The starting design was a 115-residue nanobody (VHH) directed at a DUF2513 domain-containing protein from Macrococcus caseolyticus, and it had no reliably predicted position on that target. All the structures and binding effects described here were computed, and none was measured at the bench.

Target sequence: MQLKPDCVRQLLLAIEEQLNFNELKTVTDLKLDDSFALDDYLYSTKKLNEAGFINAKKLHGDGEIFDYYIVDMTFEGHEYLETIRSPKAWNFAKEKAADLGSFSLKTLGTIAQGYIETYIKGLF

Starting nanobody: EVQLVESGGGLVQAGESLRLSCAASGSLTPDSVMGWYRQPPGKQREGVAAILTVRIGYYAESVKGRFAISKANAKNTVYLQMNSLRPEDTAVYYCKVTDWDDHYWGQGTQVTVSS

Modelled complex:
Amino acid sequence: MQLKPDCVRQLLLAIEEQLNFNELKTVTDLKLDDSFALDDYLYSTKKLNEAGFINAKKLHGDGEIFDYYIVDMTFEGHEYLETIRSPKAWNFAKEKAADLGSFSLKTLGTIAQGYIETYIKGLF
Amino acid sequence: EVQLVESGGGLVQAGESLRLSCAASGSLTPDSVMGWYRQPPGKQREGVAAILTVRIGYYAESVKGRFAISKANAKNTVYLQMNSLRPEDTAVYYCKVTDWDDHYWGQGTQVTVSS
């Protein structure tokens, strides 16, 4: 199953906006863009947890994962979200990642941050 | 429409510190860059520091290592911590918000550094 960059970004933004301190919500409790299937959000949750960007606990029955409890976003997750927060920088990063043939989260974050830094420097 | 209110300017001795604040009212976006410019006496306005996110910013070479820009997103406020001040830092300091094509300026706050 492919990790979808826009799904990852939407999920991180939703967690930041909708999950308060000491609150637990499941992925299905979050108000999420319906342009992605639940399985895309669950897969993104699994991978973000493995990457150390969020803390999540799987919910499963009959040998299937059907949801996740989202505990919080980690420091590393917050740092990553800052690099991809700007919509203009994010769109630029996706275009450049397509040219490079790599849509890894690290590549997207590096390109988006570089775009922002060049923009800010050019204001002077 | 964005309105900007600067505070924290004043008269200090060389080597001392000041902290400038700029509160923005109105609608900021995730693409809004907040920054500081200064106009020394008899000179053109020059860029000092700018910030987009709490982690992504830029400094003019003349202030690197001495000045620190920071942002409080919940308050739409940017700060400029100015350490190890020198007489050549004497200027009117302006807050600016840039949202790509839109530019908004504050009224300015005087910083004077005596030797």

Residues are numbered sequentially along each chain, not by an antibody scheme. Each mutant was made from, and compared with, the best design up to that point, called the baseline.

Against the target, L52->T + Y58->E made for a worse predicted binder. These changes in CDR2, the second binding loop, traded an aliphatic and an aromatic side chain for a polar and a charged one. Losing hydrophobic surface may have hurt, but neither design was placed well enough to tell.

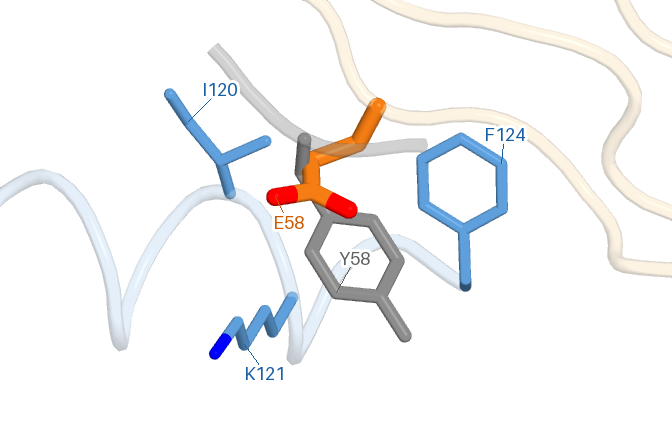
Y58->E near target I120, K121 and F124, with the old side chain gray, the new one orange and target residues blue. Dashes in these pictures mark polar contacts in a single prediction; the description keeps to bonds found in a majority of the models.

The expected effect of T53->P + R55->G on affinity was detrimental. Proline restricted the CDR2 backbone, while glycine loosened it nearby and removed a positive charge. There were no dependable contacts to explain the result.

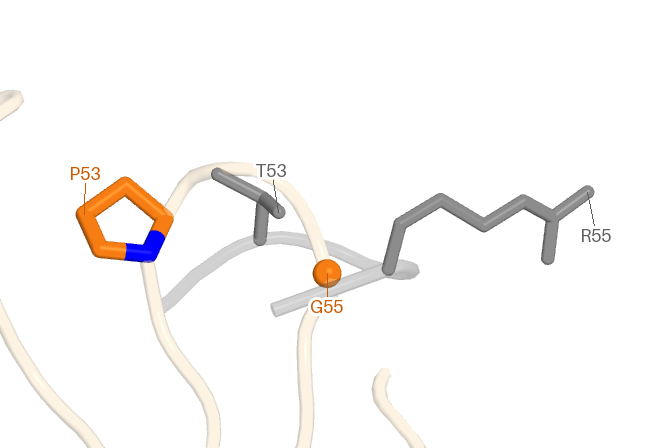
T53->P + R55->G, with the old binder overlaid on the new pose and no target residue near enough to draw.

The binder bearing P30->Y + T53->Y + W100->F was predicted to stick less well than the baseline. CDR1 and CDR2 each gained a tyrosine, and an aromatic side chain in CDR3 became smaller. The placement stayed uncertain, and no single change could be blamed.

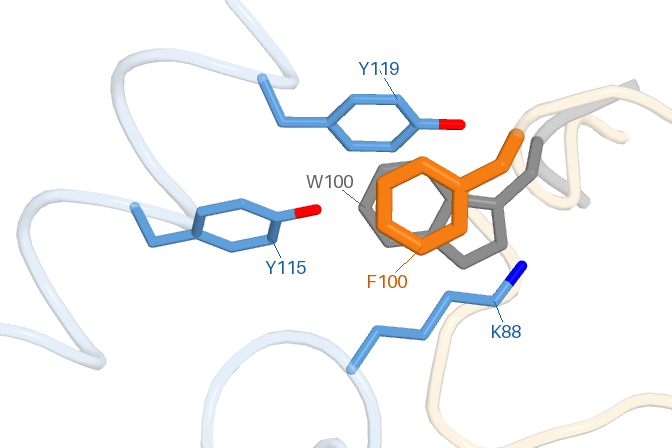
W100->F beside target K88, Y115 and Y119.

With V54->L + I56->L, the target was expected to be held about equally tightly. Both changes kept these CDR2 positions aliphatic, altering only size or branching. No clear binding mode emerged, and the starting design remained the baseline.

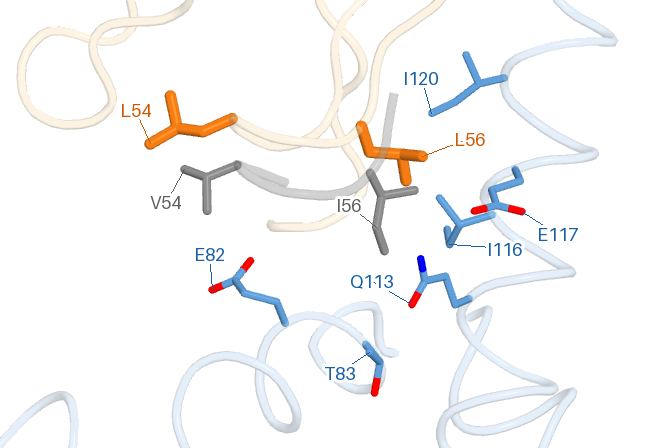
V54->L + I56->L with target E82, T83, Q113, I116, E117 and I120.

R55->G + I56->T + W100->F left modelled binding about unchanged, and was not kept. This mutant could, however, be placed on the target. Its F100 lay against target K88, Y115 and Y119, with a backbone hydrogen bond to Y119, while its shortened CDR2 residues, G55 and T56, made no consistent contact.

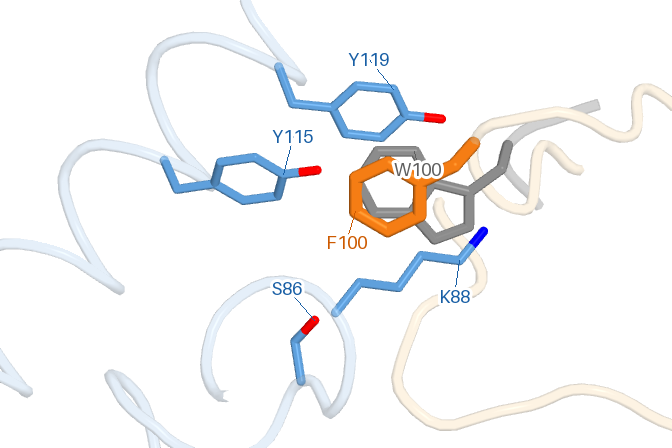
W100->F among target S86, K88, Y115 and Y119.

For D31->W + T53->K + T98->F, computed affinity was lower than the baseline's. The changes put bulky rings into CDR1 and CDR3 and made the binder more positive. Neither design settled on a site, so the cause remained open.

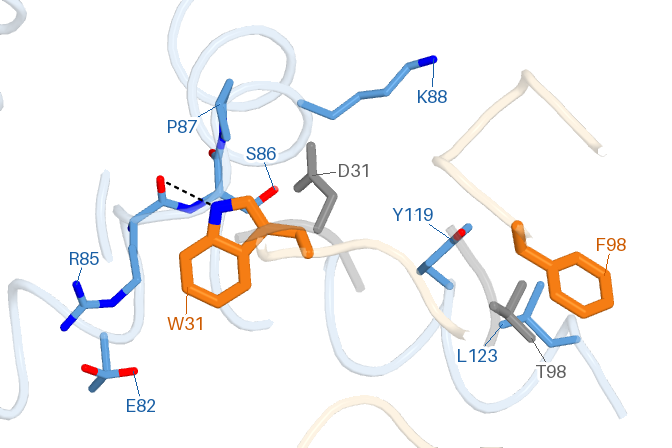
D31->W + T98->F with target E82, R85, S86, P87, K88, Y119 and L123.

D31->G + I51->R made for much the same predicted binder. CDR1 lost a carboxylate, and CDR2 exchanged a hydrophobic side chain for a long cationic one. A tie between two poorly placed designs said little about either position, and the baseline stood.

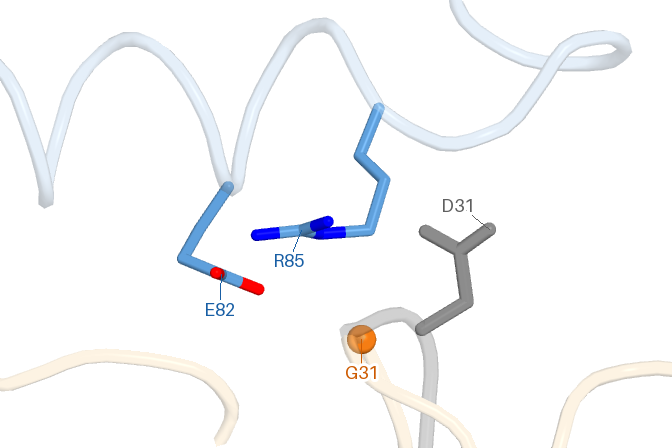
D31->G near target E82 and R85, with the old binder overlaid on the new pose.

The predicted effect of V33->I + W100->F on affinity was beneficial, and this mutant became the baseline. The nanobody now had a defined seat: I33 in CDR1 rested on target Y119 and I120, and F100 nestled among target K88, Y115, I116 and Y119. Hydrophobic side chains plausibly suited this largely nonpolar helical surface. W100->F had brought no gain in other combinations, which hinted at a role for I33, though neither change was tested alone.

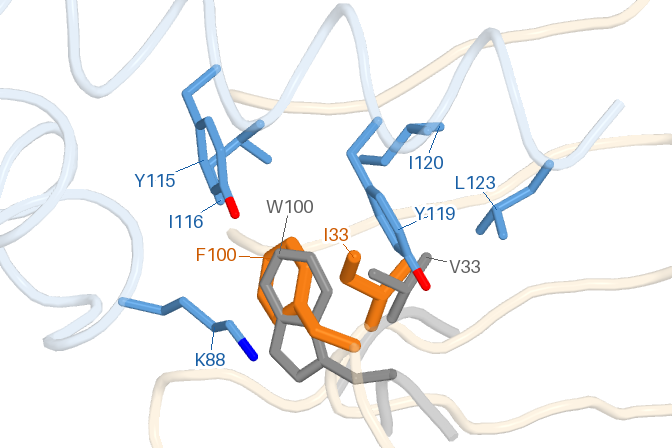
V33->I + W100->F with target K88, Y115, I116, Y119, I120 and L123.

The binder carrying T53->H + I56->E + F100->V was modelled as sticking far worse than the baseline, and lost its defined position. Previously T53 had grazed target E82, I56 had lain against target Q113 and I116, and F100 had met both target tyrosines. Valine was perhaps too small to replace the ring, and a charge beside target I116 may have added to the cost.

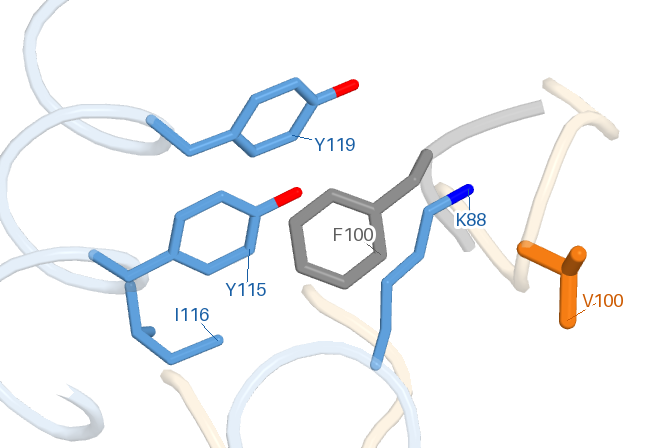
F100->V overlaid on the earlier pose, with target K88, Y115, I116 and Y119.

Had D31->E + R55->K been adopted, the predicted hold on the target would have been far weaker. Binder D31 had hydrogen-bonded to target S86 and the backbone of K88, and binder R55 had formed a salt bridge with target E79. Both charges survived, yet the mutant could not be placed reliably. Hydrogen bonds depend on geometry, so glutamate's extra methylene may have spoiled the fit.

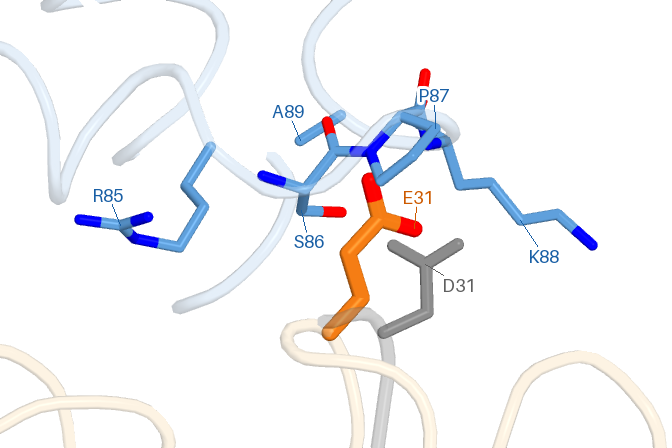
D31->E overlaid on the earlier pose, with target R85, S86, P87, K88 and A89.

V54->G + T98->D strengthened predicted binding, and both changes were carried forward. In CDR3, T98 had only brushed target Y119 and L123, whereas D98 pressed against both and hydrogen-bonded to Y119. Binder A50 also gained contact with target I120. A carboxylate is a good partner for a tyrosine hydroxyl, which offered a likely explanation. Position 54 had no stable contact before or after, although glycine could have helped by relaxing the loop.

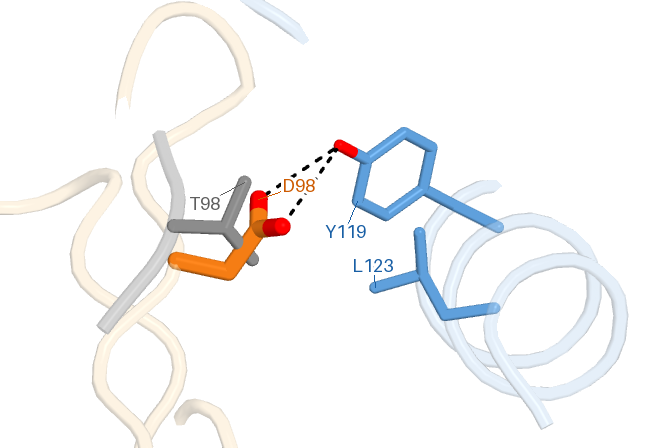
T98->D beside target Y119 and L123.

For D31->Y + F100->L, expected affinity fell far below the baseline's, and the pose became uncertain. Tyrosine was probably too bulky to reproduce aspartate's hydrogen bonds to target S86 and K88. Leucine remained hydrophobic but offered no flat ring to target Y115 and Y119. Either loss could have been responsible.

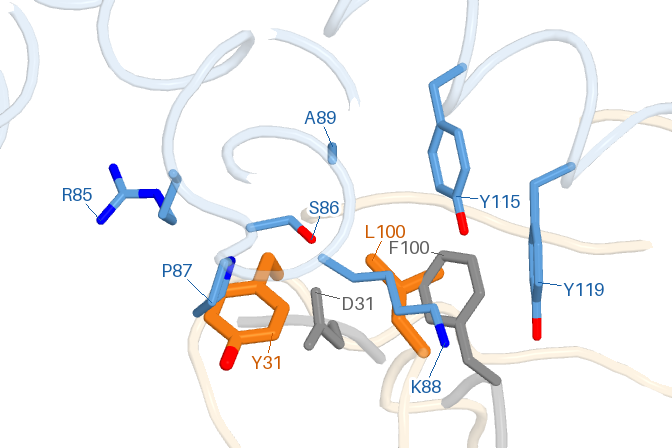
D31->Y + F100->L with target R85, S86, P87, K88, A89, Y115 and Y119.

P30->Y + T53->Y + I56->T made for a far worse predicted binder. P30 had skimmed target R85, S86 and P87, and T53 had touched target E82; both new tyrosines lay against target R85. T56, however, lost the contacts I56 had made with target T83, Q113 and I116. Binder D31 also let go of target K88, and binder Y37 of target F124. These losses apparently outweighed new contacts from binder I33 to target L123 and from binder L52 to target I120.

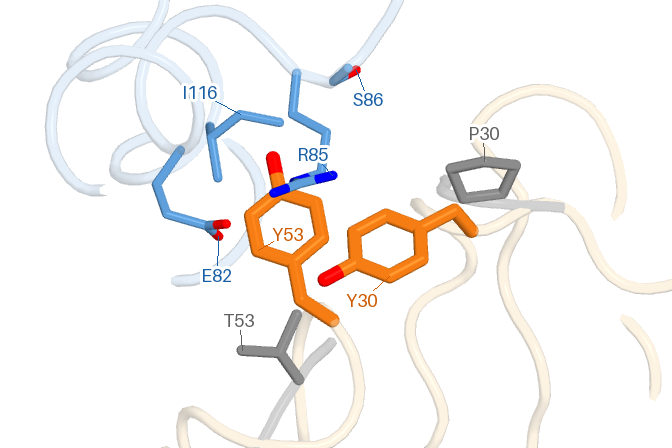
P30->Y + T53->Y with target E82, R85, S86 and I116, the old binder overlaid on the new pose.

The computed effect of L52->V + D98->N on affinity was severely detrimental, leaving no trustworthy pose. L52 had reached target I116, which the shorter valine might have missed. Asparagine kept the size of D98 but not its charge, possibly weakening the hydrogen bond to target Y119. The two effects could not be separated.

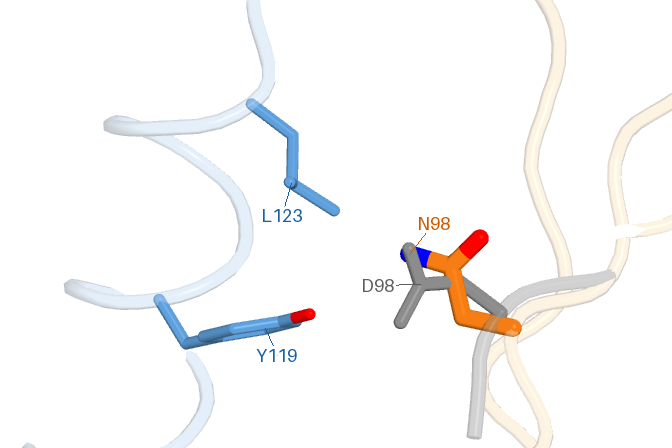
D98->N overlaid on the earlier pose, with target Y119 and L123.

The binder bearing Y59->F + F100->I was predicted to stick far less well than the baseline, and no longer had a clear seat. Y59 in CDR2 had made only glancing contact with target F124, whereas F100 had engaged target K88, Y115, I116 and Y119. Suspicion therefore fell on position 100, where valine, leucine and isoleucine had each accompanied a large loss, though always alongside other changes.

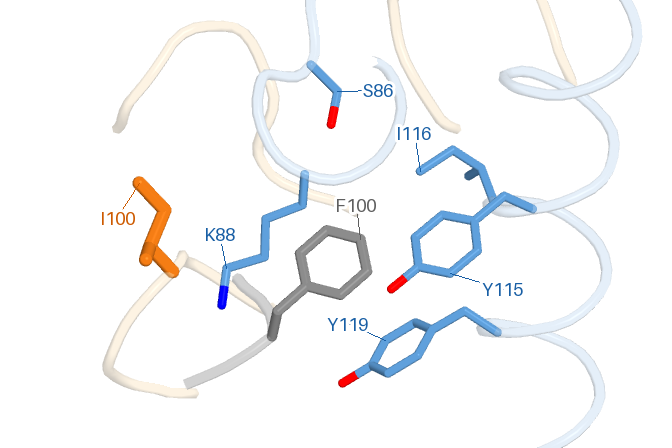
F100->I overlaid on the earlier pose, with target S86, K88, Y115, I116 and Y119.

With P30->Y + T53->Y + R55->G, the target was expected to be held more tightly, and this mutant became the baseline. Y30 lay against target L13, R85 and P87, going well beyond proline's light touch, and position 53 shifted from target E82 to R85. Tyrosine rings can lie flat against arginine and proline, which may explain the fit. Binder L52 gained target I120 and binder I56 gained target E82, while the salt bridge to target E79 disappeared, as did contacts from binder Y37 and A50.

The same tyrosines had fared badly on the same baseline when accompanied by I56->T. Their value thus seemed to depend on keeping I56, on having a flexible glycine at 55, or on both.

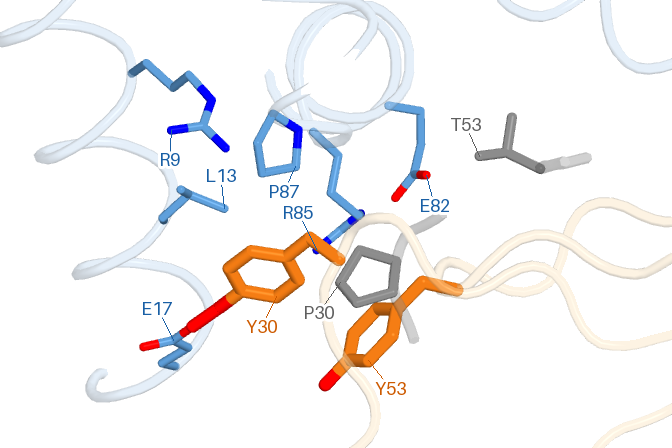
P30->Y + T53->Y with target R9, L13, E17, E82, R85 and P87.

D31->R + I56->L greatly weakened modelled binding and left the placement unresolved. D31 had hydrogen-bonded to target S86 and the K88 backbone while touching P87. Arginine probably could not take over those bonds, and it put a positive charge close to target K88. Leucine also altered the branching of a side chain that had rested on target E82.

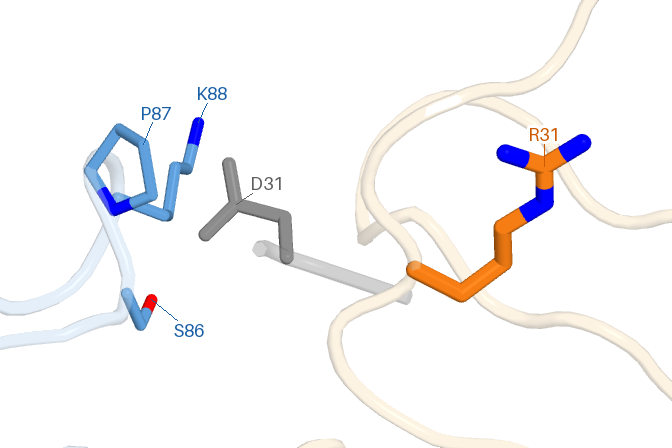
D31->R overlaid on the earlier pose, with target S86, P87 and K88.

For S32->D + H103->G, predicted affinity was far lower than the baseline's. In CDR1, S32 had made no lasting contact; D32 hydrogen-bonded to target S86, but its neighbour D31 lost both hydrogen bonds and Y30 left target P87. In CDR3, G103 gave up histidine's slight contact with target Y119. The new aspartate may have displaced a better arrangement, for which added contacts from binder G54, F100 and D101 did not compensate.

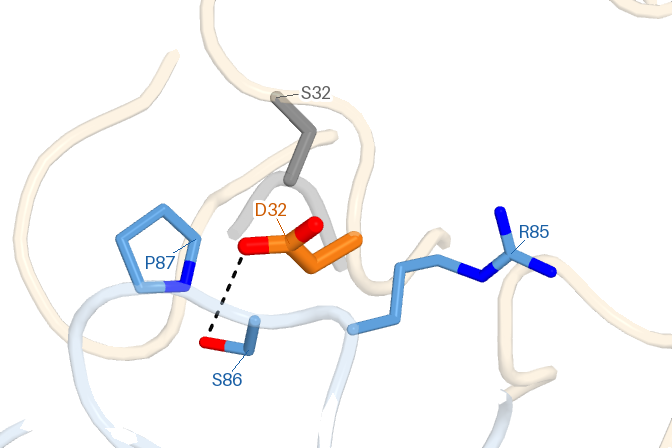
S32->D beside target R85, S86 and P87.

The best design overall carried P30->Y + V33->I + T53->Y + V54->G + R55->G + T98->D + W100->F. It was predicted to bind far better than the start, with moderate confidence in its interface.

Final nanobody: EVQLVESGGGLVQAGESLRLSCAASGSLTYDSIMGWYRQPPGKQREGVAAILYGGIGYYAESVKGRFAISKANAKNTVYLQMNSLRPEDTAVYYCKVDDFDDHYWGQGTQVTVSS

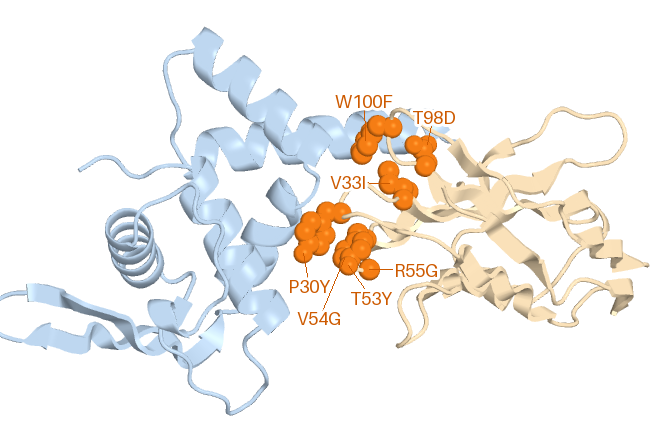
The final complex, with the target pale blue, the binder pale orange and side chains that differ from the start as orange spheres.

The predictions favored a binder that covered the target's hydrophobic stretch from Y115 to F124. That meant phenylalanine at binder position 100, against target K88, Y115, I116 and Y119, with aliphatic I33 and L52 around target I120 and with Y58 and framework A60 against target F124. Around target R85 they favored tyrosines at 30 and 53, in the company of G55 and I56. The polar contacts came from short acidic side chains on the binder: D31 to target S86 and the K88 backbone, D98 to target Y119, and D101 in a salt bridge with target K88.

The predictions disfavored mutants with an aliphatic residue at 100, a larger residue at 31 or a competing aspartate at 32. Once the binder had a defined seat, they also went against those that shortened L52, replaced I56 or neutralized D98. Since every mutant combined changes, these preferences remained inferences, but even conservative replacements at the interface had accompanied large predicted losses.